# Designing a minibinder for a putative pre-16S rRNA nuclease

The target is a putative pre-16S rRNA nuclease from Verrucomicrobiota, or possibly one domain of it.

Target sequence: MSPPPSPHPALGVDYGDSRIGIAATDDFGIMAHPVETIATDGKDPLGRIAAIAAMRKIQTLVIGLPLRLDGSEGDSAKKVRIFAKKLADTLPGIPMLFVDETYTTSDATEKLREAGRKAHKQKHIIDQVAAVEILNRWIGGIS

Starting binder: DNEEFLEALKEVIEEILEQMPERAKRAGLSPEEREKIRKESRETKERWEELFLEAVEEVLEEEEQ

Nothing here is measured in a lab: every structure and every outcome is a computed prediction.

## Round 1: F5I and E40R

With F5I and E40R, the modelled interface deteriorates relative to the starting design, our baseline. Phe5, early in the binder's first helix, spreads across the target's Leu112, Ala115, Ile125 and Ile126. The smaller isoleucine keeps Ala115 and reaches Ala119 but loses the others.

On the second helix, Arg40 turns a repulsion into a salt bridge with target Asp27, though it leaves Phe28. The lost packing may outweigh the better charge match.

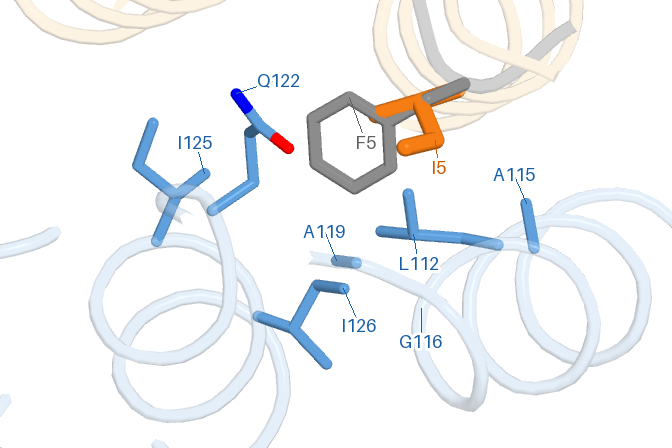
F5I beside target Leu112, Ala115, Ile125 and Ile126, with the old side chain gray, the new one orange and target residues blue. Only one of the repeated predictions is pictured each time, with dashes for its possible hydrogen bonds; the text counts only contacts that most of the models share.

## Round 2: M20G and W48H

The predicted effect of M20G with W48H is strongly negative. Met20, on the first helix, lies against target Met31, which glycine hardly reaches. Glycine also tends to weaken helices. On the second helix, Trp48 hydrogen-bonds to the backbone of target Ala32 and covers His33, Pro34, Val129 and Val132, whereas histidine here keeps only His33 and Pro34. Either mutation could be responsible.

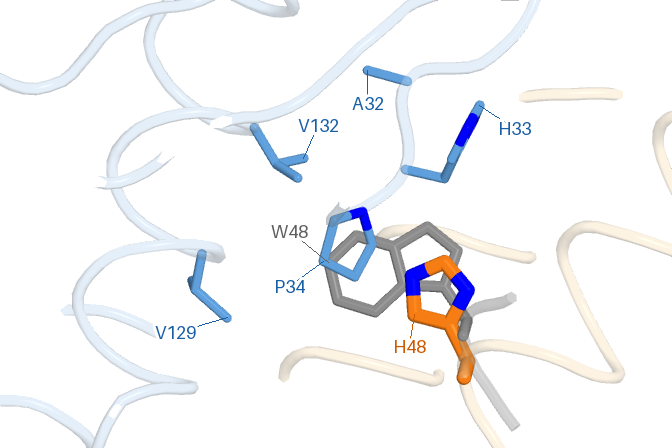
W48H with target Ala32, His33, Pro34, Val129 and Val132.

## Round 3: D1E, E15L, I37V and E62Y

Together, D1E, E15L, I37V and E62Y make the modelled interface deteriorate. Leu15 cannot form the hydrogen bond that Glu15 makes to target Ser106, and Tyr62, near the binder's end, slips away from target Lys121. Val37 still meets the target's Phe28 and Ile30, but with less hydrophobic surface. Position 1 has little contact to lose.

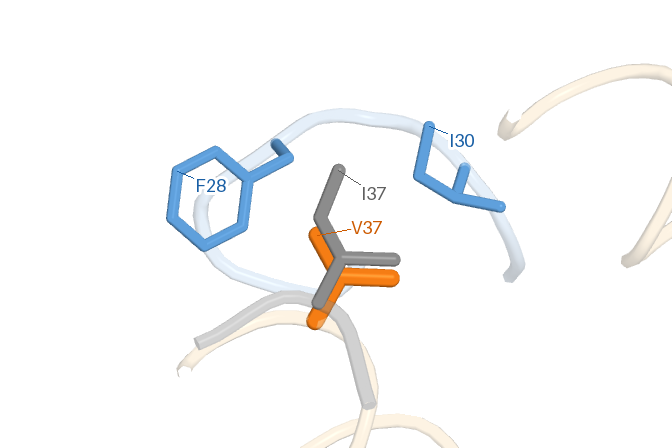
I37V next to target Phe28 and Ile30.

## Round 4: L9F, E15N, A27Q and W48Y

This round combines L9F, E15N, A27Q and W48Y, and the modelled interface deteriorates sharply. Tyr48 preserves the backbone bond to target Ala32 but lets go of Val129 and Val132, while Asn15 loses target Ser106. Phe9 adds target Val129, and Gln27 settles against target Ile30. New contacts clearly do not guarantee a better prediction.

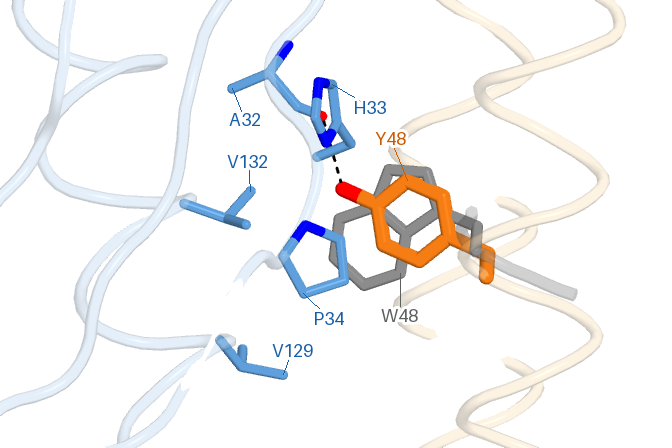
W48Y among target Ala32, His33, Pro34, Val129 and Val132.

## Round 5: E11I and T44H

For E11I and T44H, the predicted effect is negative. Ile11 firms up a faint contact with target Ala108. Thr44 rests on target Met31, and its histidine replacement also reaches Asp26 and hydrogen-bonds to His33. The binder's Glu40 loses target Phe28, but with so much gained, the contacts do not explain the decline well.

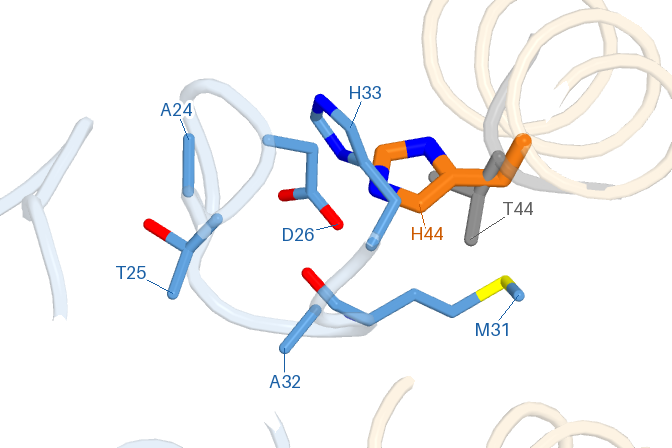
T44H near target Asp26, Met31 and His33.

## Round 6: I37F and W48H

When I37F is paired with W48H, the modelled interface improves. Phe37 presents a broader hydrophobic face than isoleucine to the target's Phe28 and Ile30. The binder's Ala27 and Leu29 join that patch, and its Lys36 reaches target Asp27.

His48 this time retains the bond to the target's Ala32 backbone and the contact with Val132, giving up only Val129. Histidine therefore can work here, which casts suspicion on M20G in round 2. Both mutations enter the baseline.

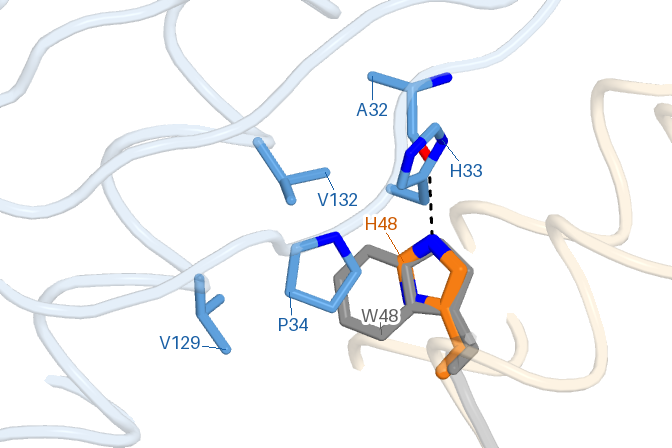
W48H alongside target Ala32, His33, Pro34, Val129 and Val132.

## Round 7: I16V, A24Q, L51M and E62R

The predicted effect of I16V, A24Q, L51M and E62R is severely negative. No reliable binding arrangement emerges, so only the old contacts offer clues. In the baseline, Ile16 touches target Val132, and Leu51 sits against target Pro34 and Ile125. Shrinking one and making the other more flexible could loosen both helices. Arg62 would also bring positive charge toward target Lys121, and Gln24 would add bulk near target Ile30.

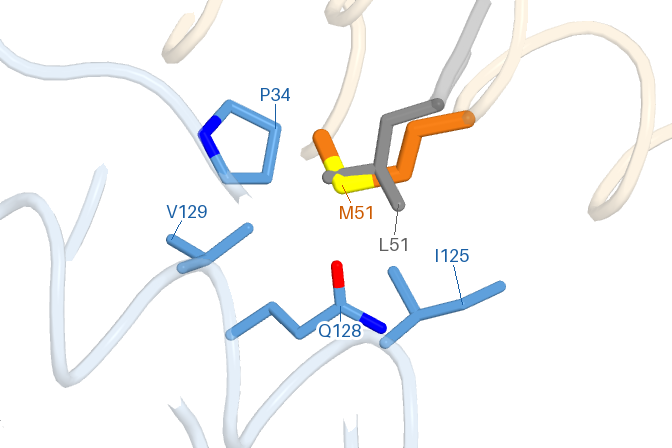
L51M with target Pro34, Ile125, Gln128 and Val129.

## Round 8: F5Y, L17M, K36R and L51I

With F5Y, L17M, K36R and L51I, the modelled interface deteriorates substantially. Tyr5 brings a hydroxyl to a largely hydrophobic patch and loses target Ile125. Arg36 keeps the charge of Lys36 but not its salt bridge to target Asp27. Ile51 retains leucine's partners, and Met17 gains a firmer contact with target Met31. Even conservative swaps can be costly in combination.

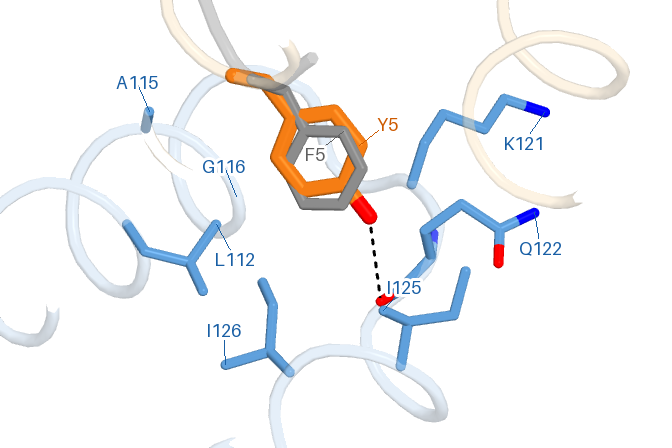
F5Y against target Leu112, Ala115, Gln122, Ile125 and Ile126.

## Round 9: R47L and E54Q

R47L and E54Q leave the modelled interface essentially unchanged. On the second helix, Leu47 removes a positive charge near target Arg56 but also drops the contact with Pro34, so the effects may cancel. Gln54 hydrogen-bonds to target His124 just as glutamate does, suggesting that this bond needs no charge. The baseline stays.

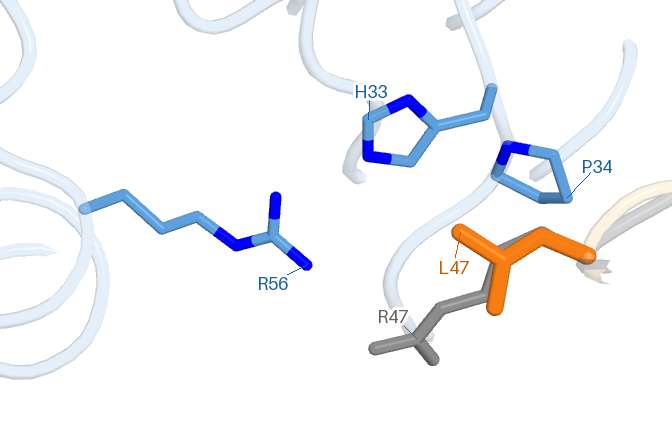
R47L near target His33, Pro34 and Arg56.

## Round 10: V12L, E33M, E40R and E62N

Next come V12L, E33M, E40R and E62N, whose predicted effect is strongly negative. The binder has no dependable placement on the target. Val12 had fitted against target Ala108 and Leu112, where leucine may be too large. The three replaced glutamates had contacted the target's Asp27, Phe28, Lys121 and Gln122. Arg40 has now appeared in two poorer designs, though never alone.

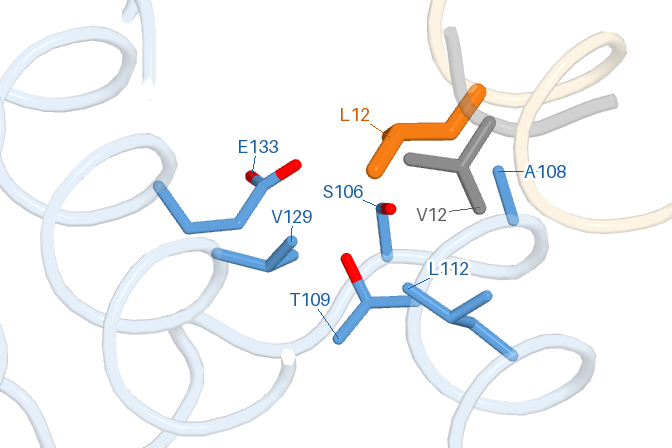
V12L beside target Ala108, Thr109 and Leu112.

## Round 11: V12T, Q19L, E40Q and E54Q

The modelled interface improves with V12T, Q19L, E40Q and E54Q. Gln40 removes the negative charge facing the target's Asp26 and Asp27. It keeps the bond to Asp27's backbone and adds one to its side chain, although it leaves Phe28. Thr12, about the size of valine, stays on target Leu112 while hydrogen-bonding to the backbone of Ala108.

Leu19 sacrifices a hydrogen bond to target Asn136, and Gln54 maintains the one to target His124. Gln40 and Thr12 are plausible contributors, but neither is isolated. All four mutations join the baseline.

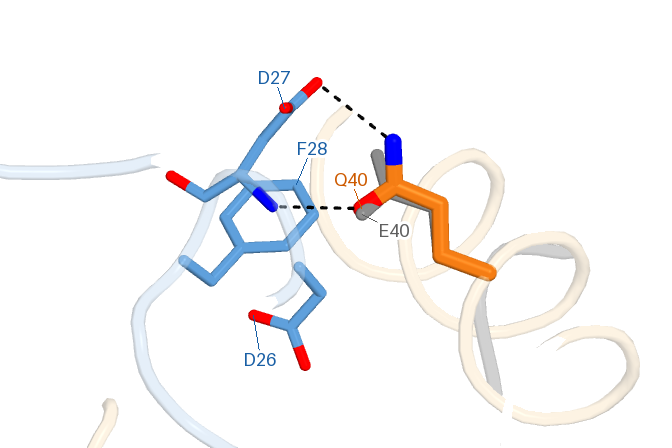
E40Q facing target Asp26, Asp27 and Phe28.

## Round 12: F37M, R47L, H48W and E62Y

Combining F37M, R47L, H48W and E62Y has a negative predicted effect. The restored Trp48 regains target Val129, but Met37 loses target Asp26, and the binder's Leu29 and Lys36 come away from target Ile30 and Asp27. This hints that the Phe37 ring helps organize that region. Leu47 also drops target Pro34, and Tyr62 loses the hydrogen bond to target Gln122.

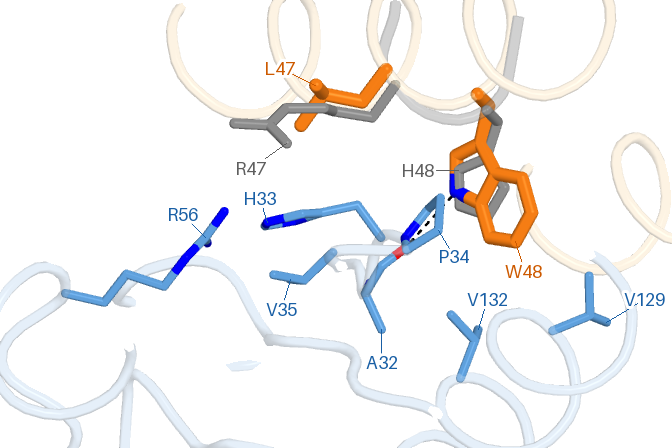
H48W and R47L with target His33, Pro34, Arg56, Val129 and Val132.

## Round 13: L17A, L19F, L29A and E58D

After L17A, L19F, L29A and E58D, the modelled interface deteriorates drastically, and the binder's position becomes uncertain. Leu29, in the loop between the helices, had covered target Phe28 and Ile30, which alanine is probably too small to do. Asp58 may be too short for Glu58's hydrogen bond to target His124. Positions 17 and 19 only graze the target, though trimming Leu17 could disturb the binder's own packing.

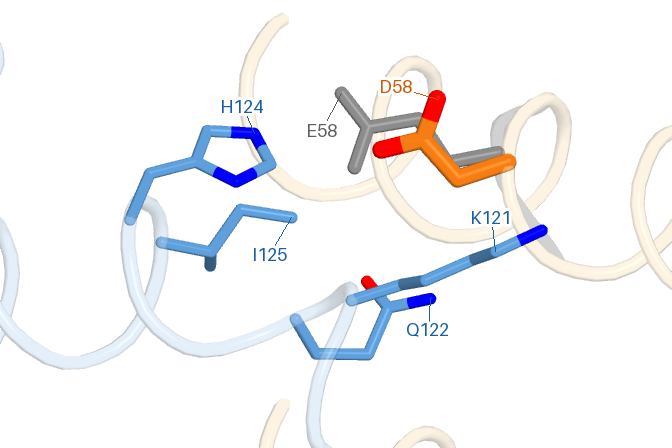
E58D near target Lys121, Gln122, His124 and Ile125.

## Round 14: A8V and E46R

The predicted effect of A8V with E46R is neutral. Val8 keeps alanine's contacts with target Lys111 and Leu112 and adds Ala115. Further along the first helix, Thr12 loses target Ala108 and Leu112, and Glu15 loses target Ser106, so this looks like an even trade. Position 46 has no stable target contact with either side chain. Neither mutation is kept.

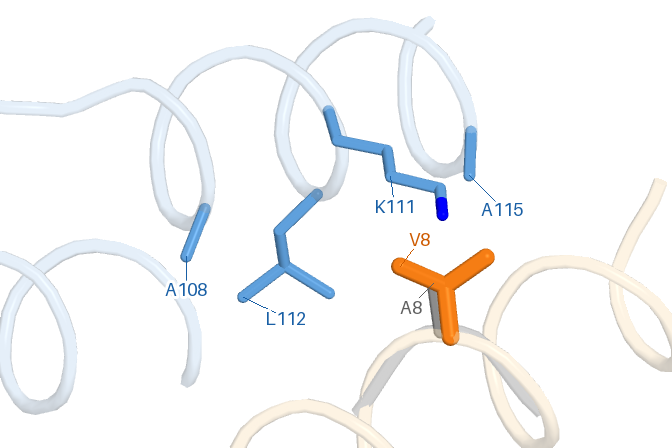
A8V beside target Ala108, Lys111, Leu112 and Ala115.

## Round 15: E15D, L19I, L51F and E58G

For E15D, L19I, L51F and E58G, the predicted effect is large and negative. Phe51 extends leucine's contacts to target Val129, but its bulk may shift the binder, since Leu29 and Lys36 lose contacts far away. Gly58 exchanges the bond to target His124 for a backbone bond to Gln122, at a likely cost in helix stability. The shorter Asp15 loses its bond to target Ser106, and position 19 remains marginal.

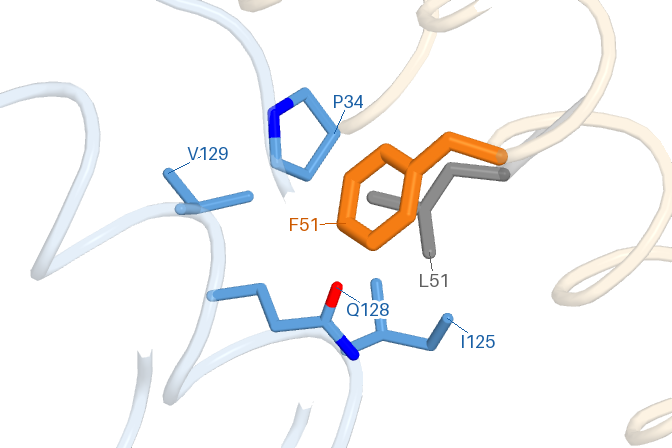
L51F among target Pro34, Ile125, Gln128 and Val129.

## Round 16: F5E, L9Y, R23Q and E33D

The set F5E, L9Y, R23Q and E33D makes the modelled interface deteriorate steeply, leaving no trustworthy complex. Glu5 and Tyr9 would put a charge and a hydroxyl into the hydrophobic patch around target Leu112. Arg23 had hydrogen-bonded to target Ile30 and Asn136 while lying against Ile139, a span glutamine may not cover. Asp33 shortens a side chain that rested on target Phe28.

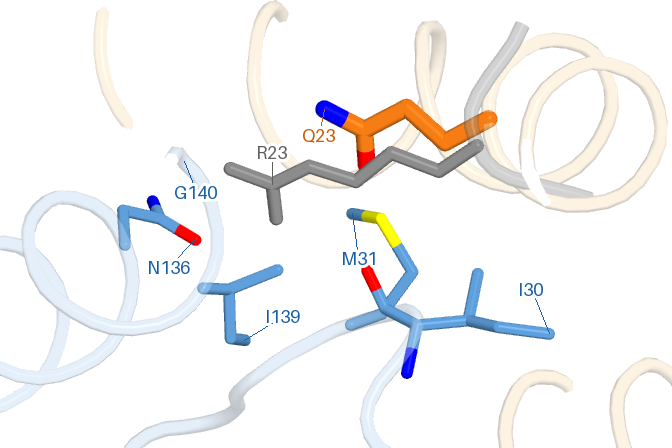
R23Q, laid onto the earlier design's pose, with target Ile30, Asn136 and Ile139.

## Round 17: D1S, A8V, E15A and E46R

With D1S, A8V, E15A and E46R, the modelled interface holds about steady. As in round 14, Val8 gains target Ala115 while Thr12 loses its contacts, and positions 1 and 46 hardly engage the target. Ala15 cannot bond to target Ser106, so that bond appears dispensable, and losing it probably does not account for the earlier declines. The baseline stands.

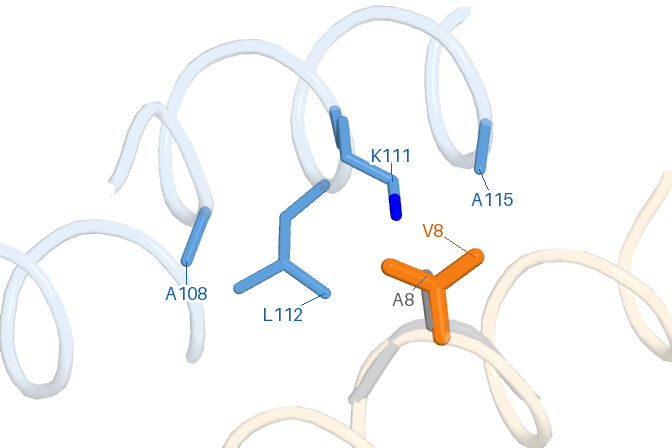
A8V with target Ala108, Lys111, Leu112 and Ala115.

## Round 18: D1S and R47L

D1S with R47L produces no clear predicted change. Ser1 gives up only a faint contact with target Lys118. Leu47 keeps both target His33 and Pro34 this time while removing the charge near Arg56, which suggests that this repulsion costs little. Neither mutation is carried forward.

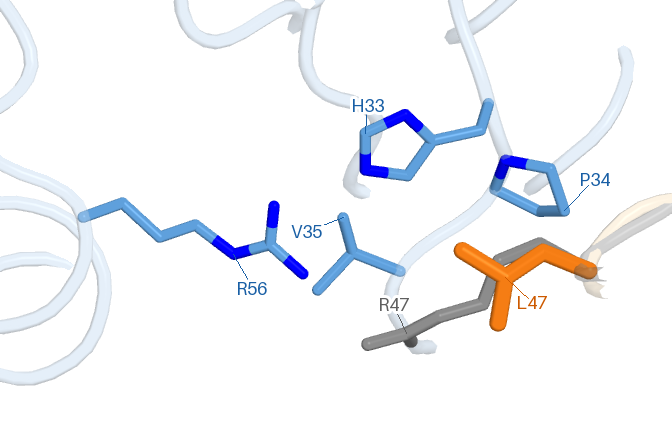
R47L next to target His33, Pro34 and Arg56.

## The resulting design

The best design is the baseline from round 11, carrying V12T, Q19L, I37F, E40Q, W48H and E54Q. Its modelled interface is greatly improved over the start and is predicted with confidence.

Final binder: DNEEFLEALKETIEEILELMPERAKRAGLSPEEREKFRKQSRETKERHEELFLQAVEEVLEEEEQ

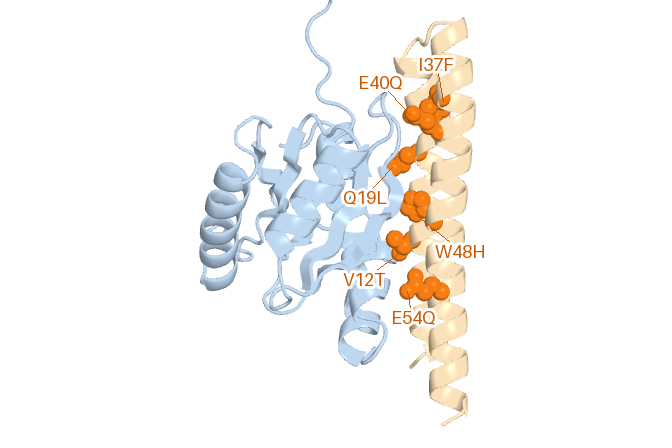
The whole final complex, with the target pale blue, the binder pale orange and side chains that differ from the start as orange spheres.

## What this target wants

Because the mutations come in groups, these preferences are inferences. The predictions favor hydrophobic coverage in three places. Binder Phe5 and Leu9 cover the target helices around Leu112, Ile125 and Ile126. Binder Leu29 and Phe37 meet the target loop at Phe28 and Ile30, with Met20 on neighboring Met31. Binder Leu51 lies between target Pro34 and Ile125, beside His48, a ring that can hydrogen-bond to the target's Ala32 backbone.

Around these patches, the predictions favor polar side chains of the right reach: a small Thr12 at target Ala108, a long Arg23 spanning target Ile30 and Asn136, and Gln54 and Glu58 at target His124. At the acidic Asp26 and Asp27 of the target, they favor a neutral Gln40 alongside Lys36.

Binder positions 1, 8, 46 and 47 tolerate some change, as does alanine at 15. The predictions argue against shrinking the hydrophobic anchors, adding polar groups at 5 or 9, placing glycine in the helices, or using arginine at 40. Every design that replaces Leu51 or Glu62 also fares worse, and extra contacts alone are no reason to expect tighter binding.